User: The target is an ArsC family protein from Bacteriovoracales.

Target sequence: MYTMYGIKNCDTVKKAMKELESKNIAFDFFDFKKEVPSKEKILEWKKAMGEWPVNTKGRTYKIIKDDFEAATDAGKITLITENLSAVKRPILEKKGKVVCFGFDKTVYGEL

Starting nanobody sequence: DVQLVESGGGLVQPGGSLRLSCAASESISGIANLAWYRQGPGEQRELVAVIYNDGRIIYADSVKGRFTISRDNAKNMVYLLMSNLRPEDTAVYYCNRQGGDPWGQGTQVTVSS

Co-folded model of the target and the binder:
């Protein structure tokens, strides 16, 4: 069972959804506009990536950058949950384990 | 944050072999997706191979059967063994977390007669 996390209107997320649909792969979609991921899930992503799962080149991150860099780990989690547009998207999981951060056509092509 | 530093590139003749190394500054045992990428002249960076913590491996079609990715969590190392090299494998090779933003300087591989 696949779960994709992101924002449906994002071009990169749309590409990823189209790739799974073209392969007839069923997936659930966790929409950041409708739900907030748990603190535990954010920490799992951080551990799996080896860094905070934020897009540091994105507009939302640039707005929160100074606060984010100054915050404790708990503060960083709060900032992420309050500013989900800064999260790297999509995140694809299978059975709760990360398969891919962002859209990568090599990874998606081999699913 | 884990820093990843590439080494082992060089000049090699077609058909030759090289092993690239990627040294991590901290433990990689919890990182799910570690990958090698490459960027040829005038090209976009592309994923070459990814190795997951659970042992799954994915290769780009262009390198299947010639390249082998491996990880040694005890030594905090990721390797790329490249065999039967071709001129089109010429690129700067990068090690990173799959989907990670900060990139190292990479290591140059040049395949030329």
């Amino acid at each position: 069972m696949y779960t994709m996390y992101g924002i449906k209107n994002c071009d990169t997320v749309k590409k990823a959804m189209k790739e799974l649909e073209s392969k007839n792969i069923a997936f659930d979609f966790f929409d950041f506009k409708k739900e907030v991921p748990s603190k535990e899930k954010i920490l799992e992503w951080k551990k799996a990536m080896g860094e905070w799962p934020v897009n540091t080149k994105g507009r939302t991150y640039k707005i929160i950058k100074d606060d984010f860099e100054a915050a404790t780990d708990a503060g960083k989690i709060t900032l992420i949950t309050e500013n989900l547009s800064a999260v790297k998207r999509p995140i694809l999981e299978k059975k709760g384990k990360v398969v891919c951060f962002g859209f990568d056509k090599t990874v998606y092509g081999e699913l | 944050d884990v820093q990843l530093v590439e080494s082992g590139g060089g000049l090699v003749q077609p058909g030759g072999s090289l092993r690239l190394s990627c040294a991590a500054s901290e433990s990689i045992s919890g990182i799910a997706n570690l990958a090698w990428y490459r960027q040829g002249p005038g090209e976009q960076r592309e994923l070459v191979a990814v190795i997951y913590n659970d042992g799954r491996i994915i290769y780009a079609d262009s390198v299947k059967g010639r390249f082998t990715i491996s990880r040694d969590n005890a030594k905090n190392m990721v390797y790329l063994l490249m065999s039967n090299l071709r001129p089109e494998d010429t690129a700067v090779y990068y090690c990173n977390r799959q989907g990670g933003d900060p990139w190292g300087q990479g290591t140059q591989v040049t395949v030329s007669s």

Model: All structures and binding effects discussed here come from calculation rather than experiment.

User: Numbering each chain sequentially, what do the binder swaps p.Gln98Leu and p.Asp101Asn do?

Model: They are predicted to weaken binding greatly. In the binder's CDR3, Gln98 rests against target Cys100 and hydrogen-bonds to target Phe101's backbone, while Asp101 forms a salt bridge with target Lys88. The variant cannot be placed reliably, perhaps because it gives up these polar interactions.

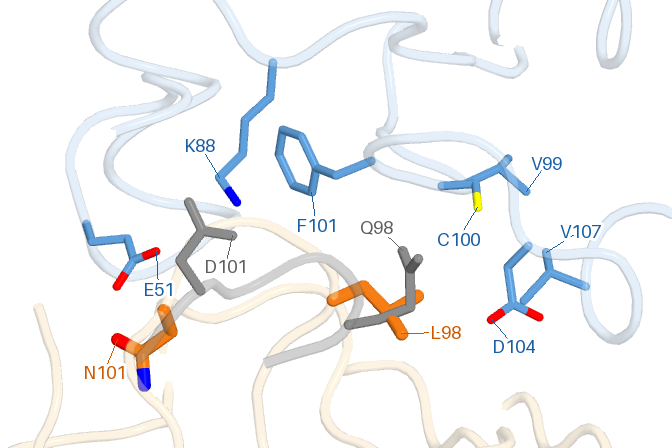
Swaps p.Gln98Leu and p.Asp101Asn are overlaid on the parent pose near target Lys88, Cys100 and Phe101, with old side chains gray, new ones orange and target residues blue. Only one of the repeated predictions is pictured each time, with dashes for its possible hydrogen bonds; the description keeps to bonds found in a majority of the models.

User: What about p.Asn33Asp with p.Ile58Asn?

Model: The calculation strongly disfavors them. Binder Asn33 in CDR1 only grazes the target, but Ile58 in CDR2 lies against target Val107 and Glu110. No dependable complex emerges; the added charge or the lost hydrophobic packing could be responsible.

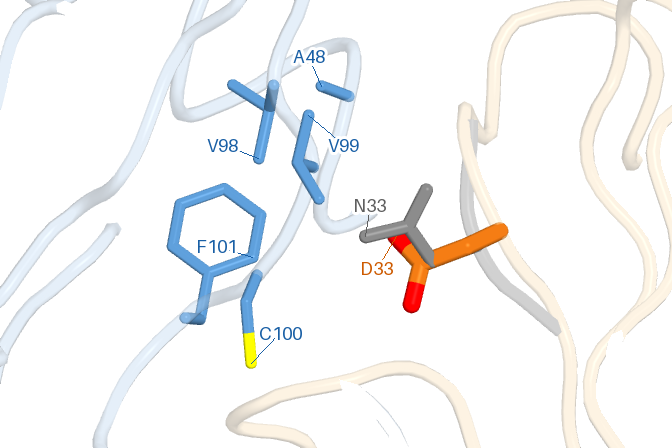
Swap p.Asn33Asp is overlaid on the parent pose beside target Val98, Val99 and Cys100.

User: And p.Gly99Ala alone?

Model: This is a much poorer predicted binder. Binder Gly99 hydrogen-bonds through its backbone to target Lys88. Alanine could in principle do likewise, so that contact does not explain why the variant's placement becomes uncertain.

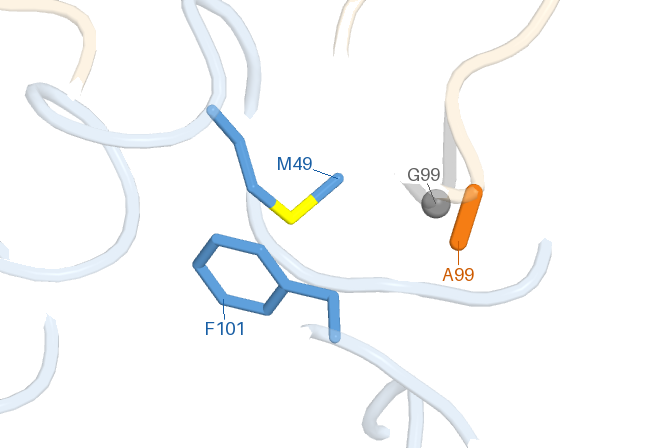
Swap p.Gly99Ala appears with target Met49 and Phe101.

User: How do p.Ile31Leu and p.Asp101Asn fare?

Model: They are predicted to diminish binding sharply. Binder Ile31 normally touches target Gly50, and Asp101 pairs with target Lys88, but the variant has no reliable pose. Both variants carrying p.Asp101Asn fare badly, casting suspicion on that swap without isolating it.

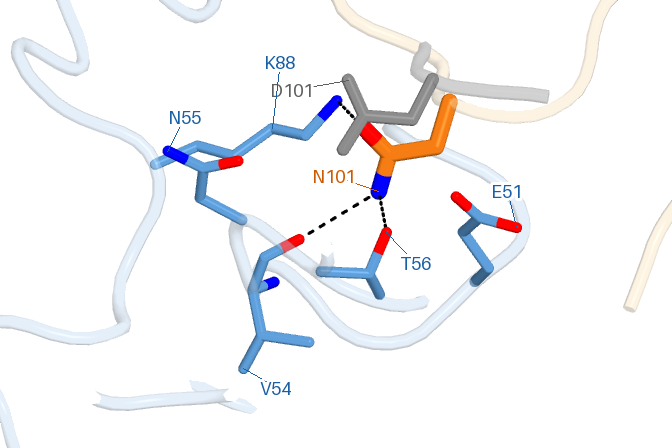
Swap p.Asp101Asn is shown near target Glu51, Thr56 and Lys88.

User: What happens with p.Gly30Pro and p.Asn33His?

Model: The pair is disfavored by the calculation. Where the old CDR1 residues hardly reach the target, Pro30 meets target Lys47, and His33 meets target Val98 and Phe101. Binder Asp101 also gains a hydrogen bond to target Thr56. These added contacts leave the decline unexplained.

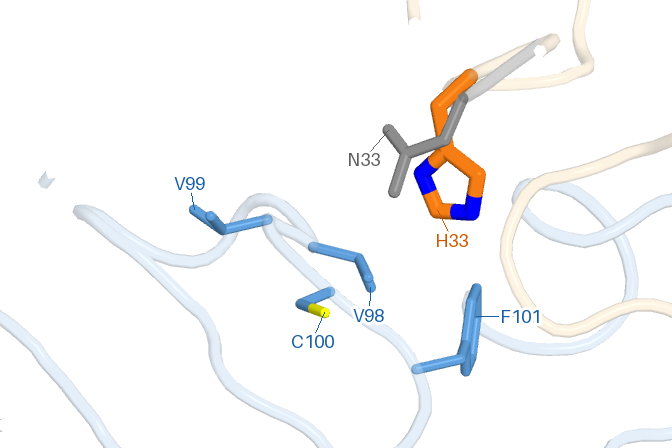
Swap p.Asn33His appears beside target Val98 and Phe101.

User: And p.Ala32Tyr with p.Asp101Leu?

Model: Predicted binding weakens greatly. Binder Ala32 nestles against target Ala48, their backbones hydrogen-bonded. Tyrosine may crowd that spot, while leucine cannot keep the salt bridge to target Lys88. Without a trustworthy pose, both explanations remain guesses.

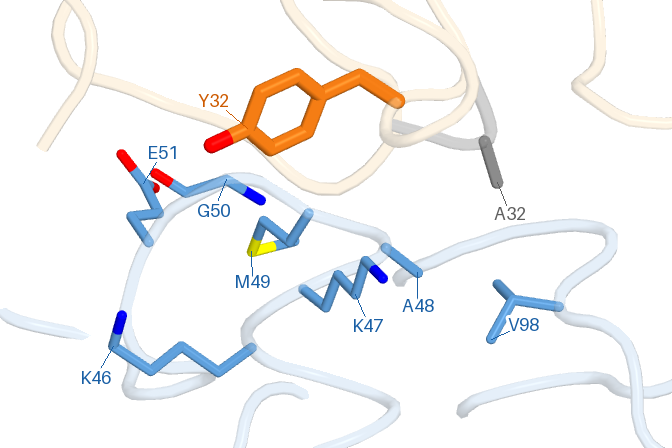
Swap p.Ala32Tyr is overlaid on the parent pose near target Lys47, Ala48 and Val98.

User: What do p.Asn33Leu and p.Gln98Leu give?

Model: They give a better predicted binder, which becomes the parent sequence. Binder Leu33 packs against target Val98 and Val99, which asparagine only skims. Binder Leu98 gives up the hydrogen bond to target Phe101, but keeps target Cys100 and adds Val107. Elsewhere, binder Val2 gains a backbone hydrogen bond with target Gly50, and binder Asp61 no longer sits near the like-charged target Glu110. Leucines plausibly suit this hydrophobic patch, though neither earns the credit alone.

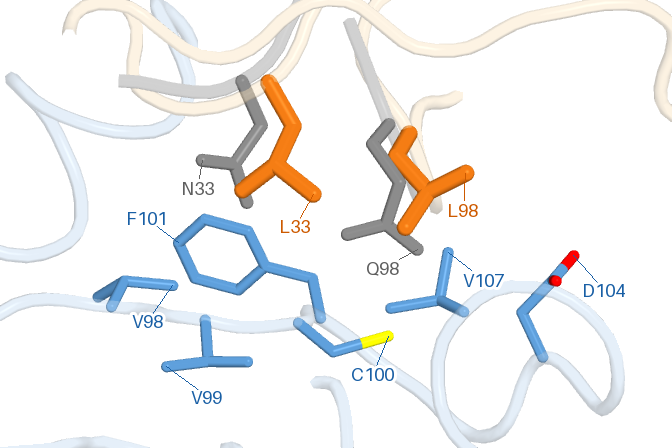
Swaps p.Asn33Leu and p.Gln98Leu appear with target Val98, Val99, Cys100 and Val107.

User: On that parent sequence, what does p.Gly99Asn do?

Model: It is predicted to strengthen binding and is carried forward. Binder Asn99 retains the backbone hydrogen bond to target Lys88 and adds bonds to the backbone of target Phe101 and Phe103. Its amide probably accounts for the gain, since neither glycine nor alanine offers side-chain hydrogen bonds.

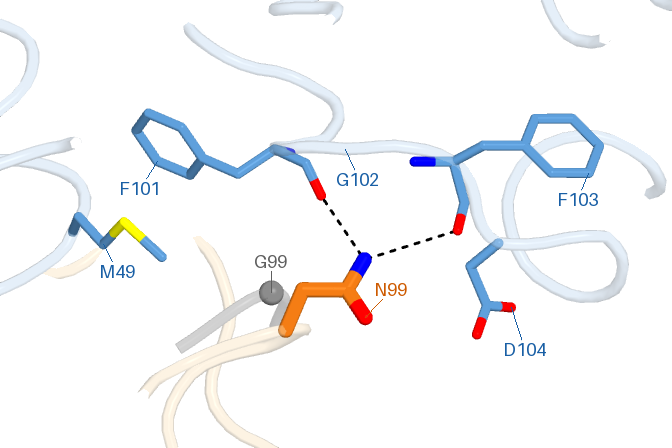
Swap p.Gly99Asn is shown beside target Phe101, Gly102 and Phe103.

User: How about p.Ile31Arg with p.Arg97Lys?

Model: This variant is heavily disfavored by the calculation. Binder Ile31 now lies against target Met49 and Gly50, while binder Arg97 hydrogen-bonds to their backbones and forms a salt bridge with target Glu51. No convincing arrangement survives the swaps. Lysine keeps the charge but may miss arginine's spread of bonds, and Arg31 may disrupt the packing.

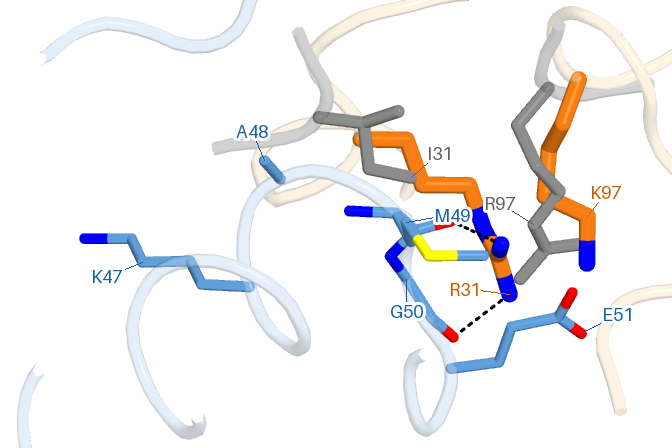
Swaps p.Ile31Arg and p.Arg97Lys appear with target Met49, Gly50 and Glu51.

User: And p.Gly30Ala with p.Asn53Asp?

Model: Together they are predicted to boost binding, and both join the parent sequence. Binder Ala30 rests on target Lys47, which glycine scarcely reaches. In CDR2, Asn53 has no lasting partner, whereas Asp53 forms a salt bridge with target Lys97. Either new contact could contribute.

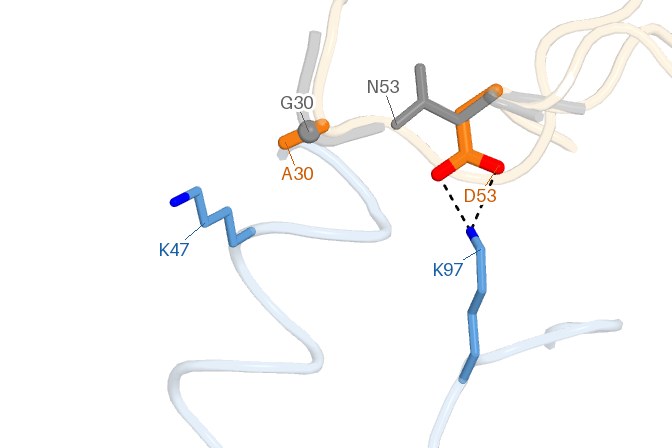
Swaps p.Gly30Ala and p.Asn53Asp are shown with target Lys47 and Lys97.

User: What comes of p.Ala32Met and p.Asp101Ala?

Model: The result is a poorer predicted binder. Binder Met32 keeps the backbone bond to target Ala48 and extends its packing from target Val98 to Ala48 and Lys97. Binder Ala101 keeps a backbone bond to target Glu51 but loses the hydrogen bond that aspartate now makes to target Thr56. That loss may outweigh the extra packing.

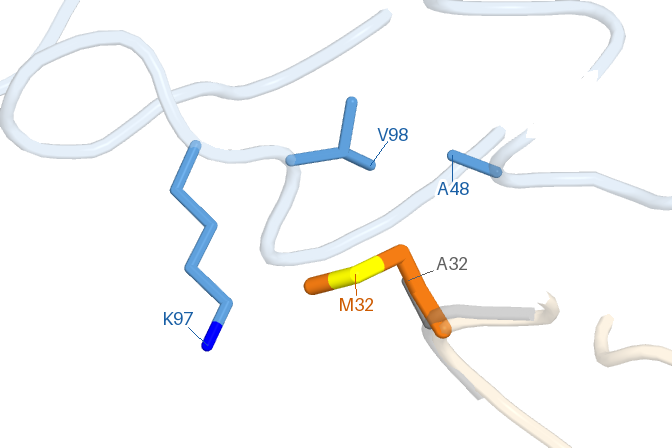
Swap p.Ala32Met appears near target Ala48, Lys97 and Val98.

User: What about p.Ile58Arg by itself?

Model: It is predicted to weaken binding severely. Binder Ile58 packs against target Val107 and Glu110, and although arginine might seem a natural partner for that glutamate, the variant finds no credible pose. This site appears to prefer a compact hydrophobic side chain, consistent with the earlier asparagine variant.

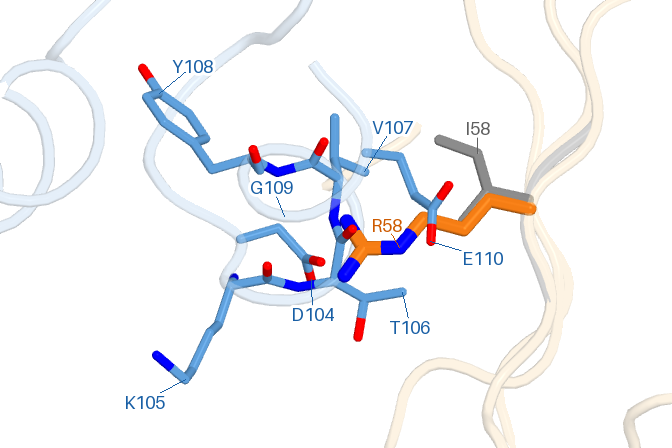
Swap p.Ile58Arg is overlaid on the parent pose beside target Val107 and Glu110.

User: And p.Leu98Val with p.Asn99Arg?

Model: The calculation strongly disfavors this combination. Binder Leu98 currently contacts target Asp104 and Val107, while Asn99 bonds to the target backbone. Valine may be too short and arginine too long to substitute, but the modelled complex is too uncertain to tell.

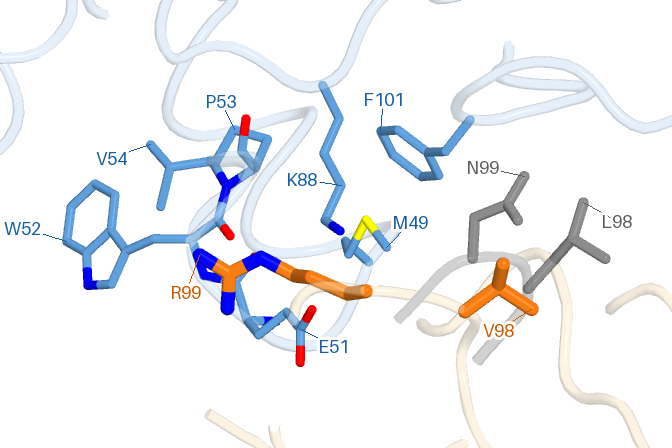
Swaps p.Leu98Val and p.Asn99Arg are overlaid on the parent pose near target Met49, Lys88 and Phe101.

User: How do p.Ile31Thr and p.Asp53Glu compare with the parent sequence?

Model: They make a far poorer predicted binder. The smaller binder Thr31 only brushes target Met49 and Gly50, where isoleucine packs, and binder Glu53 loses the salt bridge to target Lys97 despite keeping the charge. A salt bridge gained between binder Lys64 and target Glu110 apparently cannot compensate.

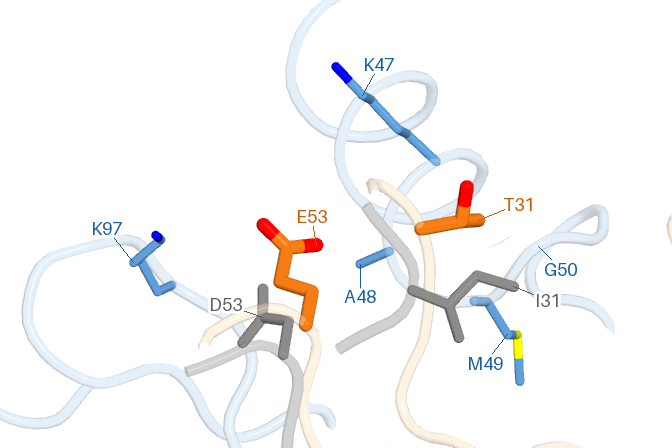
Swaps p.Ile31Thr and p.Asp53Glu appear with target Met49, Gly50 and Lys97.

User: What do p.Asn99Phe and p.Gly100Val do?

Model: Predicted binding diminishes greatly. Binder Phe99 packs against target Cys100 and Asp104 but forfeits the hydrogen bonds to target Phe101 and Phe103. Binder Val100 presses on target Met49 and Glu51, which glycine merely grazes, while binder Val2 loses its backbone bond to target Gly50. Extra bulk seems a poor trade for these bonds.

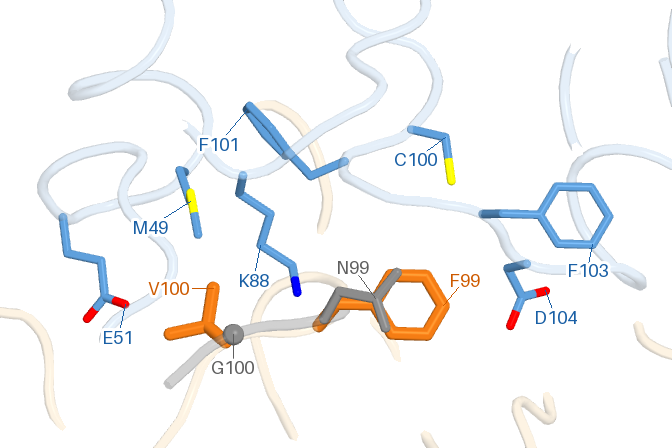
Swaps p.Asn99Phe and p.Gly100Val are shown near target Met49, Glu51, Cys100 and Asp104.

User: And p.Tyr52Gln with p.Leu98Met?

Model: They are strongly disfavored by the calculation. Binder Tyr52 packs against target Val99 and hydrogen-bonds to its backbone; glutamine does neither. Binder Met98 keeps target Val107 and trades target Asp104 for Cys100, while binder Asn99 loses its bond to target Phe103. Losing tyrosine is a plausible cause, but the swaps are not separated.

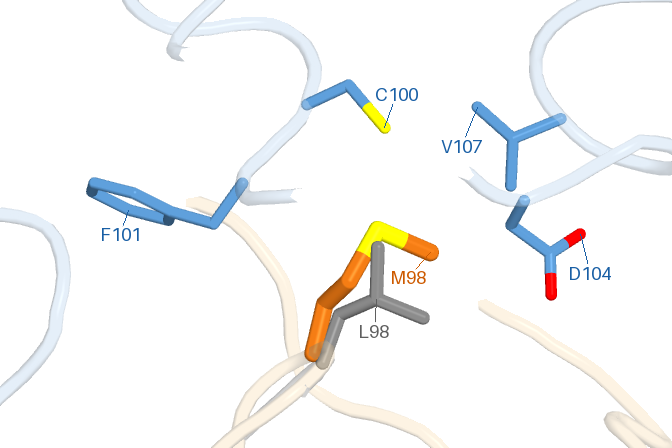
Swap p.Leu98Met appears with target Cys100, Asp104 and Val107.

User: What about p.Leu98Val with p.Asn99Ser?

Model: This pair is predicted to weaken binding. Binder Val98 loses leucine's packing against target Asp104 and Val107. Binder Ser99 keeps the bonds to target Lys88 and Phe101, but not Phe103. The decline is milder than when arginine accompanies the same valine, suggesting that a small polar residue fits binder position 99 better.

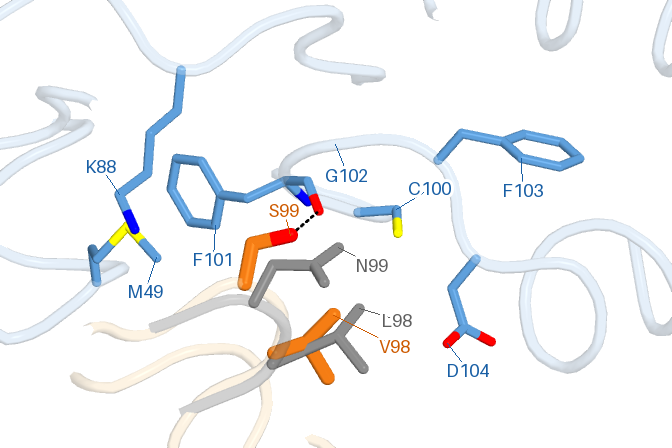
Swaps p.Leu98Val and p.Asn99Ser are shown with target Phe101, Phe103 and Asp104.

User: Which design is best overall?

Model: The variant combining p.Gly30Ala, p.Asn33Leu, p.Asn53Asp, p.Gln98Leu and p.Gly99Asn is a far better predicted binder than the start, with a confidently modelled interface.

Its sequence: DVQLVESGGGLVQPGGSLRLSCAASESISAIALLAWYRQGPGEQRELVAVIYDDGRIIYADSVKGRFTISRDNAKNMVYLLMSNLRPEDTAVYYCNRLNGDPWGQGTQVTVSS

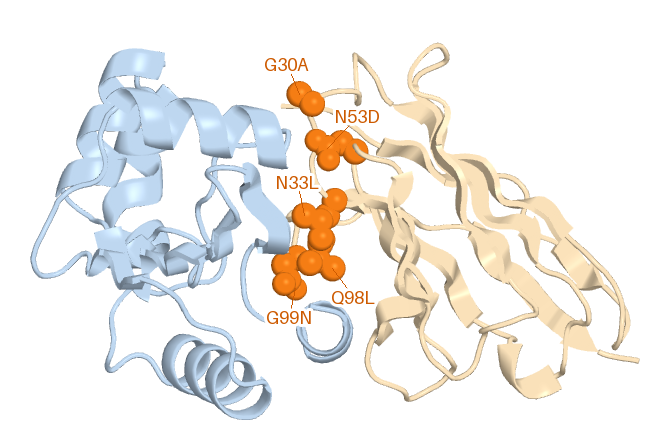
The whole final complex shows the target in pale blue and the binder in pale orange, with side chains that differ from the start as orange spheres.

User: What does this target want from a binder?

Model: The predictions favor hydrophobic side chains of suitable reach: binder Leu33 against target Val99 and Cys100, binder Ile58 and Leu98 around target Val107, and binder Ile31 against target Met49 and Gly50. Small alanines suffice at binder positions 30 and 32.

They also favor precisely placed polar groups. Binder Tyr52, Arg97 and Asn99 all hydrogen-bond to the target backbone, with the clearest evidence for Asn99. Binder Asp53 and Arg97 complement the charges of target Lys97 and Glu51, and binder Asp101 bonds to target Thr56.

The calculations argue against arginine at binder position 58 and alanine at 99. With less certainty, because those swaps come in pairs, they discourage bulky residues at binder positions 32 and 99, shortening Leu98, lengthening Asp53, and replacing Ile31, Tyr52, Arg97 or Asp101. Added contact alone does not ensure a better predicted binder.